A tryptophan on a strand, with methionines, prolines and a few charged side chains in the surrounding helices and loops, marks the site studied here. The target is a YCII-related domain-containing protein from a Myxococcaceae bacterium, possibly just one domain of it, and the binder is a nanobody.

Target sequence: MPTPLEPRYFLCKLLPPRASFASDMTPTERAAMESHVQYWTAKMVEGVALLFGPVLDPAGAWGVGVVRVEDEAALRRLQDEDPAIRAGIGLRYETLPMARVVSPIVEA

Starting nanobody: EVQLVESGGGLVQAGGSLGLSCSASGLTSPGSVLGWYRQAPGKQREFVARITVGRSADYADTVKGRFTISRDNAKNTVYLQMNSLKPEDTAVYYCSSLQISMVIYWGQGTLVTVSS

Backbone model:
């Protein structure tokens, strides 16, 4: 039996299609983002997402998340299944591996 | 559902002051951010001020030092005190609530007219 791999942690940035996105979402965009929150809330219950929320960047708000997964391929599957991505509304992820996570929720 | 209702708009002379208020209901998400935006005729809606539940406030450069945002968490109400008003401040002012989804809910707006 193969030995289970150590979990890996990733910083995920959900980037909007335009700087004004948070201010001028269409009804379709709003619905996708509401489903996106439900999706990642479920991933928090599963222990996959450690945190997520909007970042108040002066250049335009964007979403941050920290996730714990087996590897990069598992992360890509999670992001591909994100309703915000599946809606095809121009949202995209930029992702960086984290060397370690320290938080009251988990031990790194 | 989130509902935002603004009040306090009106006509004021340049150099004068005006206070806006906005009652927000249906805020169920921790960390909700309340704010004010404005839109002059023919222009895009622009950021004015915002305030977190913890009362950390940010302002647009064009209003910094003249406008003050505050909130009463018990009443779910956000305020904008506007001092030293200029004709350039003439706009419809919109109350806003930024949700964790990045969705912004908007009020219907209140008109502020600053005469010279």

Nothing here is measured: every structure and outcome is a computed prediction. Numbering runs sequentially along each chain, not by an antibody scheme. Mutations are always in the binder, and each variant is compared with the working design, the best so far. That is initially the starting nanobody, which the model cannot place confidently on the target.

## Variant 1

What does L98F+V103P+I104T do? Leu98, Val103 and Ile104 lie in CDR3, the third binding loop, and have no assignable contacts yet.

Result: The variant scores below the start. Its placement is also uncertain, so contacts cannot explain the drop.

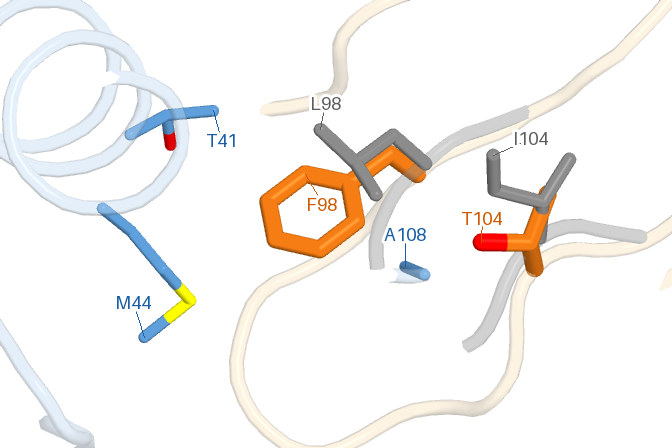
L98F and I104T near target Thr41, Met44 and Ala108, with the old binder laid onto the new pose (old side chains gray, new orange, target residues blue). Only one of the repeated predictions is pictured each time, with dashes for its possible hydrogen bonds; the text follows the consensus of the predictions, so the two can differ.

## Variant 2

How does I100V+I104Y fare? It shortens one CDR3 isoleucine and makes another aromatic; neither has known partners.

Result: The pair is predicted to impair binding. No reliable pose emerges to show why.

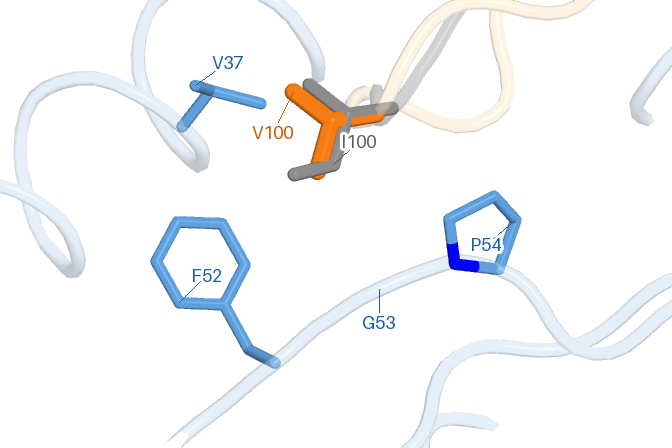
I100V with target Val37, Phe52, Gly53 and Pro54.

## Variant 3

What about A57I+I104M? Ala57 in CDR2 and Ile104 in CDR3 likewise lack defined contacts.

Result: The modelled interface improves, and this becomes the working design. Met104 forms a backbone-to-backbone hydrogen bond with target Ala22 and rests against target Ser23, while Ile57 makes no consistent contact. Flexible, unbranched methionine may let the two backbones approach, though neither mutation is tested alone.

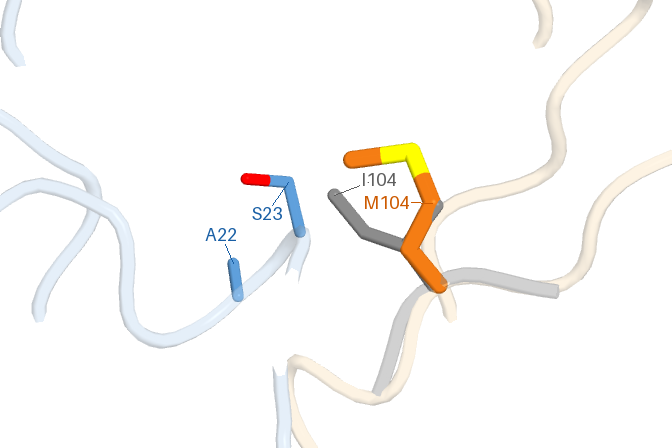
I104M with target Ala22 and Ser23.

## Variant 4

What follows from S32R+M104F? Ser32 in CDR1 has no stable partner, while Met104 meets target Ala22 and Ser23.

Result: The variant is far inferior by the score, and its pose becomes uncertain. A rigid ring may disturb the backbone pairing at 104, or the bulky, charged arginine may be responsible.

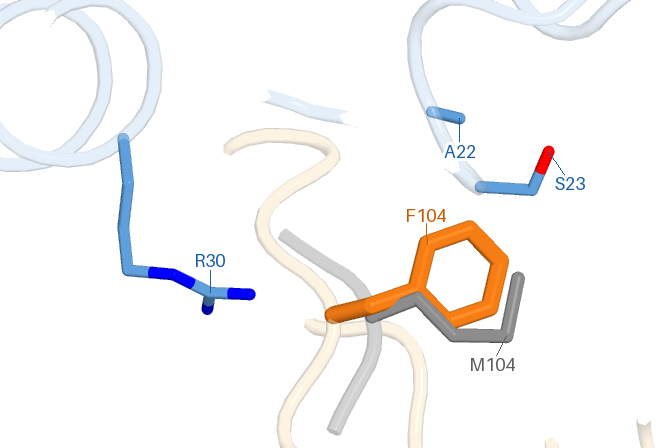
M104F with target Ala22, Ser23 and Arg30.

## Variant 5

How does R50K+T52V+Y105W compare? Arg50 and Thr52 in CDR2 graze target Leu56, and Tyr105 in CDR3 hydrogen-bonds to target Glu34.

Result: By the model, this variant is less likely to bind. It has no dependable placement. Tryptophan lacks the tyrosine hydroxyl, but the CDR2 mutations could matter as much.

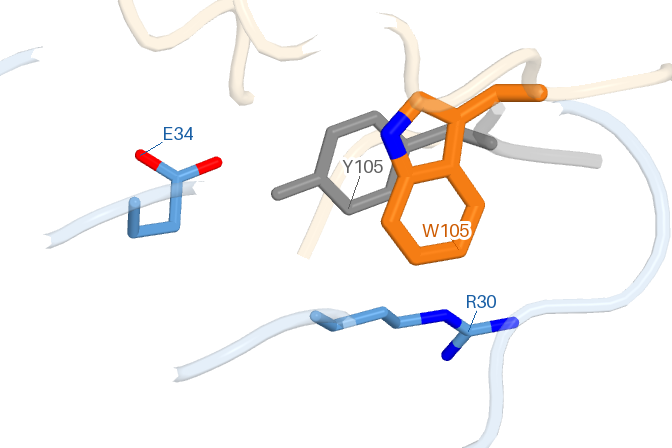
Y105W with target Arg30 and Glu34.

## Variant 6

What is the effect of S101Q+Y105T? Ser101 in CDR3 sits against target Met33 and Val37, and Tyr105 bonds to target Glu34.

Result: The modelled interface deteriorates. With no clear pose, one can only infer that glutamine is too long for this spot or that threonine cannot replace tyrosine's reach.

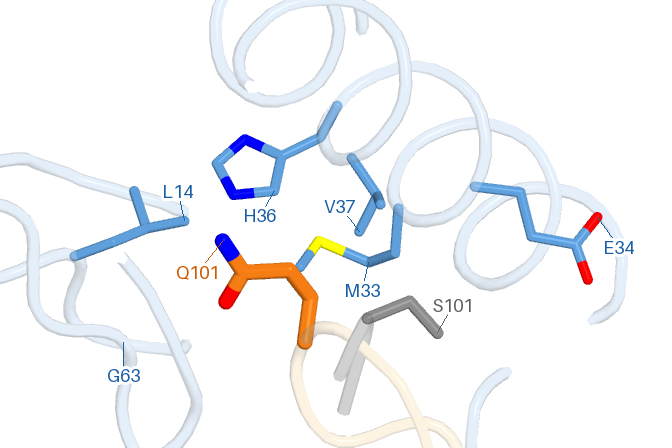
S101Q laid onto the earlier design's pose, with target Leu14, Met33, Glu34, His36, Val37 and Gly63.

## Variant 7

Where does S32K+L98N+S101F lead? Ser32 has no regular contact, Leu98 brushes target Ala22 and Leu56, and Ser101 lies against target Met33 and Val37.

Result: It scores far below the working design and cannot be placed reliably. Crowding at 101, polarity beside target Leu56 and positive charge at 32 are all possible causes.

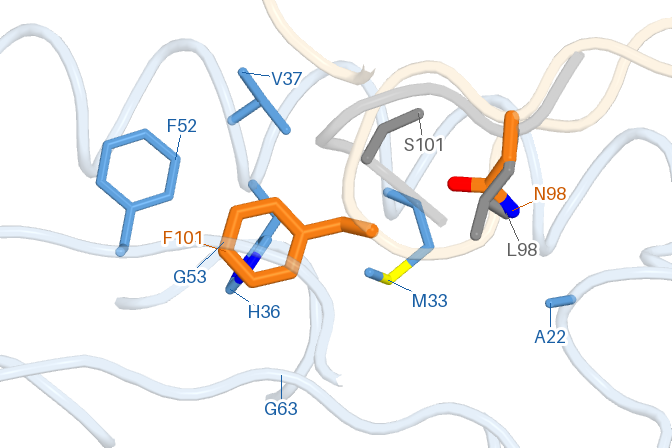
S101F and L98N laid onto the earlier design's pose, with target Ala22, Met33, His36, Val37, Phe52, Gly53 and Gly63.

## Variant 8

What does V103A do alone? Val103 in CDR3 leans on target Met25 and Arg30.

Result: The mutation is predicted to improve binding and is carried forward. Ala103 keeps both contacts, while binder Tyr105 gives up its bond to target Glu34 and settles against target Arg30. The smaller side chain probably lets the loop seat more comfortably.

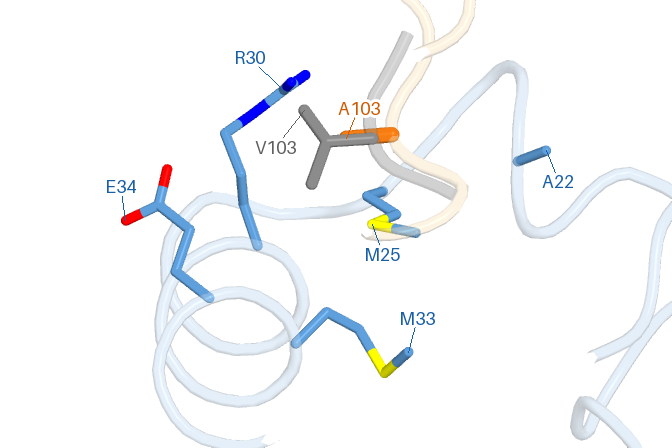
V103A with target Ala22, Met25, Arg30, Met33 and Glu34.

## Variant 9

Does Q99R matter? Gln99 in CDR3 only skims target Pro54.

Result: The score is essentially unchanged, and Gln99 stays. Arginine makes the same slight contact, suggesting a peripheral position.

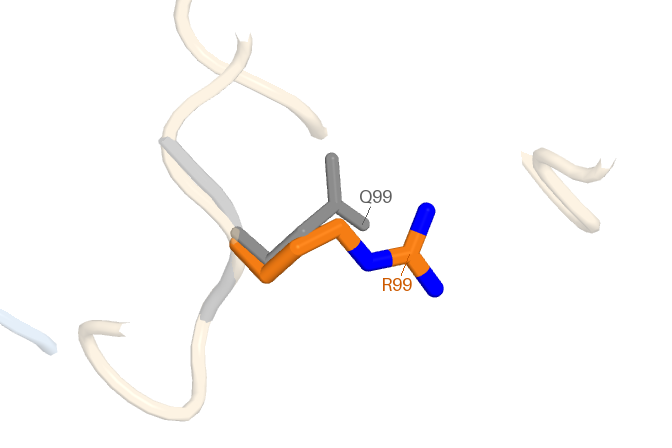
Q99R, with no target residue close enough to be drawn.

## Variant 10

How does L98M fare? Leu98 has only glancing contact with target Ala22 and Leu56.

Result: This variant is superior by the score and becomes the working design. Met98 packs properly against target Leu56, probably because its longer, flexible chain reaches a nonpolar surface that branched leucine only grazes.

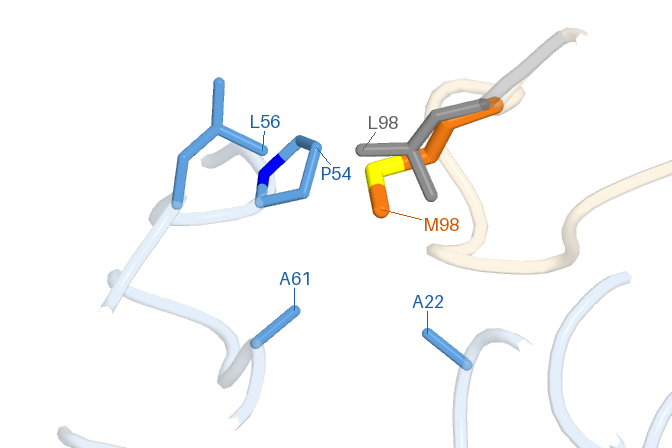
L98M with target Ala22, Pro54, Leu56 and Ala61.

## Variant 11

What happens with M98L+A103P+M104E? Met98 contacts target Leu56, and Ala103 target Met25. Met104 lies against target Ala22 and Ser23, its backbone hydrogen-bonding to target Ala22 and Arg30.

Result: The modelled interface deteriorates sharply, leaving no trustworthy pose. Besides undoing the gain at 98, the variant adds a proline and a charge where the backbones pair, and either could disrupt that fit.

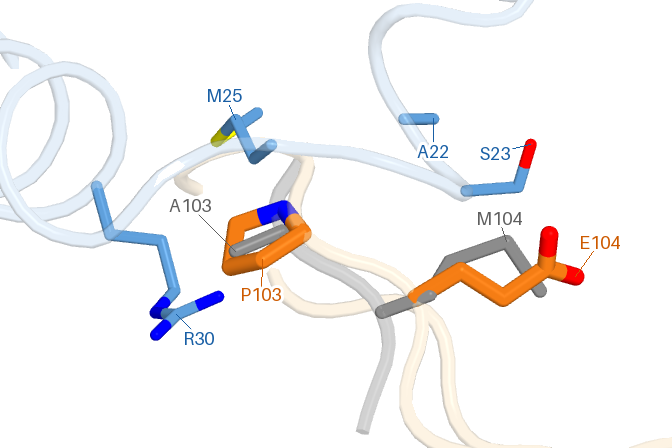
M104E and A103P with target Ala22, Ser23, Met25 and Arg30.

## Variant 12

What comes of P30S+R50Y+Y105V? Pro30 in CDR1 has no consistent partner, Arg50 now rests on target Leu56, and Tyr105 packs against and hydrogen-bonds to target Arg30.

Result: The model rates this variant more likely to bind, and all three mutations are kept. Tyr50 still covers target Leu56, while Ser30 and Val105 make no lasting contact. Binder Met98 gains target Ala61 and binder Met102 gains target Ala22, although framework Trp106 loses a hydrogen bond to the backbone of target Ser23. CDR3 may be resettling, but no single mutation can be credited.

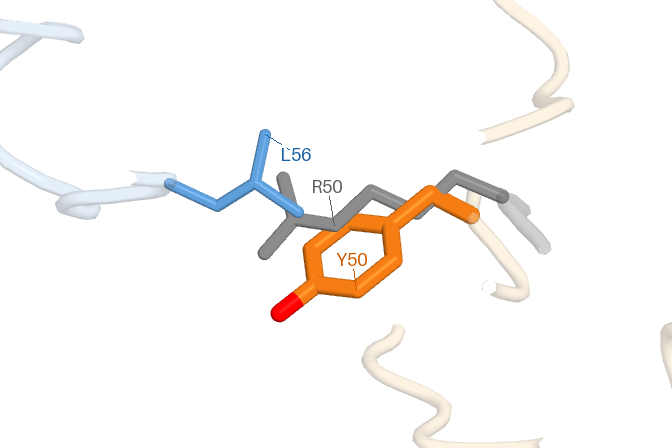
R50Y with target Leu56.

## Variant 13

What does S101E change? Ser101 sits against target Met33.

Result: It is predicted to impair binding severely. The pose becomes uncertain, plausibly because a longer, charged side chain suits this largely nonpolar spot poorly.

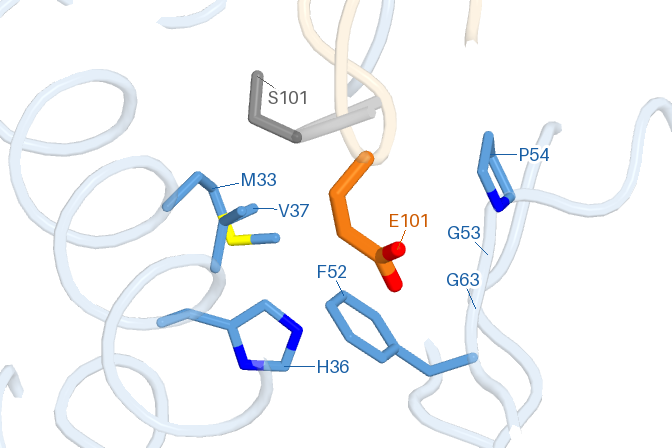
S101E with target Met33, His36, Val37, Phe52, Gly53, Pro54 and Gly63.

## Variant 14

How does Q99R behave in the current working design? Gln99 lightly touches target Arg30 and Pro54.

Result: The two score about level, so Gln99 remains. Arg99 grazes target Glu34 and Pro54 without forming a salt bridge, again suggesting a position that contributes little.

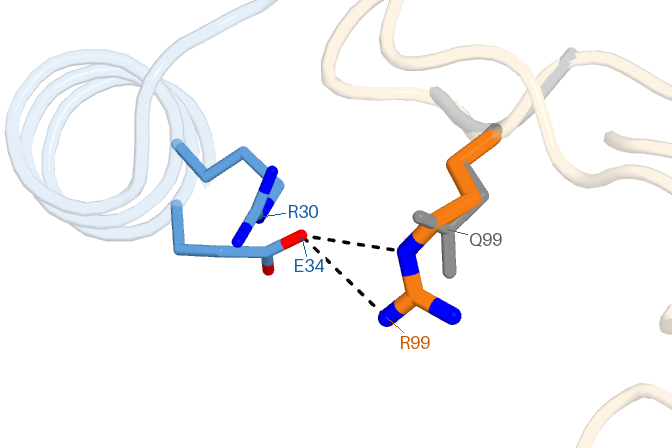
Q99R with target Arg30 and Glu34.

## Variant 15

What does the reversal Y50R do? Tyr50 lies against target Leu56.

Result: Predicted binding hardly moves, and Tyr50 is retained. Arginine covers the same leucine, perhaps with its aliphatic stem. The gain in variant 12 therefore probably owes more to P30S, Y105V or both.

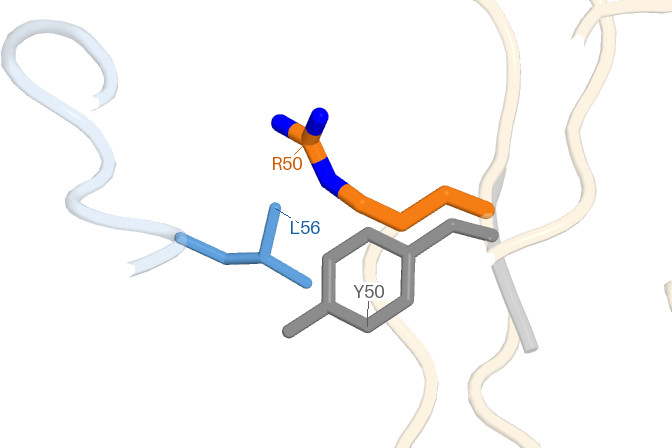
Y50R with target Leu56.

## Variant 16

And S101A? It removes just the hydroxyl from the serine beside target Met33.

Result: The variant is far inferior by the score. Ala101 touches target Met33 and Glu34, while binder Met102 shifts from target Ala22 toward target Met25 and Met33. Since both larger and smaller replacements fare badly, serine may hold the loop's shape through its compact size and hydroxyl together, though the contacts do not establish this.

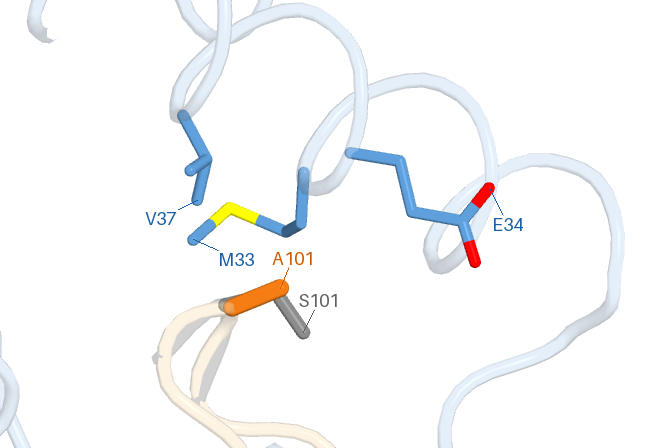
S101A with target Met33, Glu34 and Val37.

## Variant 17

What is the effect of I100F? Ile100 in CDR3 packs against target Val37.

Result: It scores below the working design. Phe100 only brushes target Val37 and Pro54, and binder Met102 picks up target Met25. The flat ring probably fits less snugly than isoleucine.

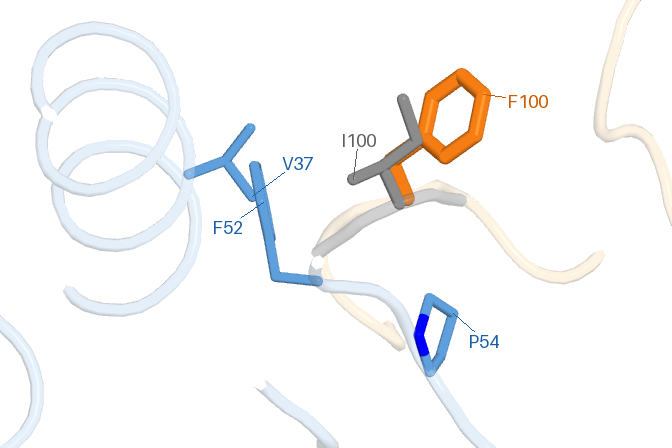
I100F with target Val37, Phe52 and Pro54.

## What this target wants

The best design overall is variant 12, carrying P30S+R50Y+A57I+L98M+V103A+I104M+Y105V. It scores far above the start, though its predicted interface is only moderately confident.

Final nanobody: EVQLVESGGGLVQAGGSLGLSCSASGLTSSGSVLGWYRQAPGKQREFVAYITVGRSIDYADTVKGRFTISRDNAKNTVYLQMNSLKPEDTAVYYCSSMQISMAMVWGQGTLVTVSS

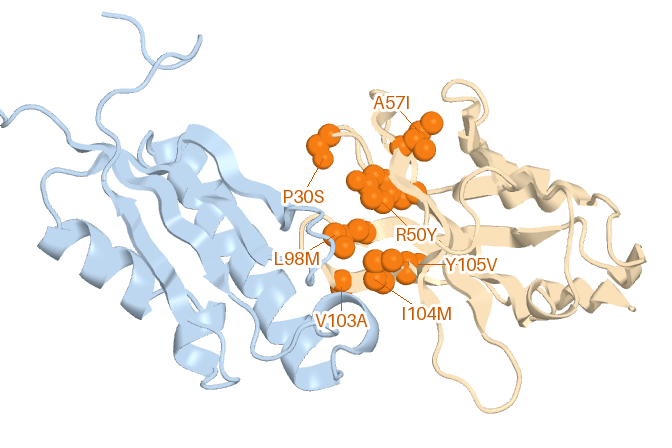
The whole final complex, with the target pale blue, the binder pale orange and side chains that differ from the start as orange spheres.

The predictions favor a mostly nonpolar CDR3. Binder Met102, never mutated here, has the broadest footprint, touching target Pro16, Phe21, Ala22, Pro54, Ala61 and Trp62. Flexible methionine is also favored at binder 98, against target Pro54, Leu56 and Ala61, and at 104, whose backbone pairs with target Ala22. Between them, the model prefers isoleucine at 100 against target Val37, serine at 101 against target Met33, and small alanine at 103 against target Met25.

At the edges, binder Val33 and either tyrosine or arginine at 50 cover target Leu56, and binder Trp106 rests on target Ser23. Position 99 accepts glutamine or arginine, and 105 need not contact the target.

The predictions argue against replacing Ser101, even with alanine, and against phenylalanine at 100. Proline at 103, aromatic or polar residues at 104 and positive charge at 32 also look unfavorable, but they appear only in combinations, so that evidence is weaker.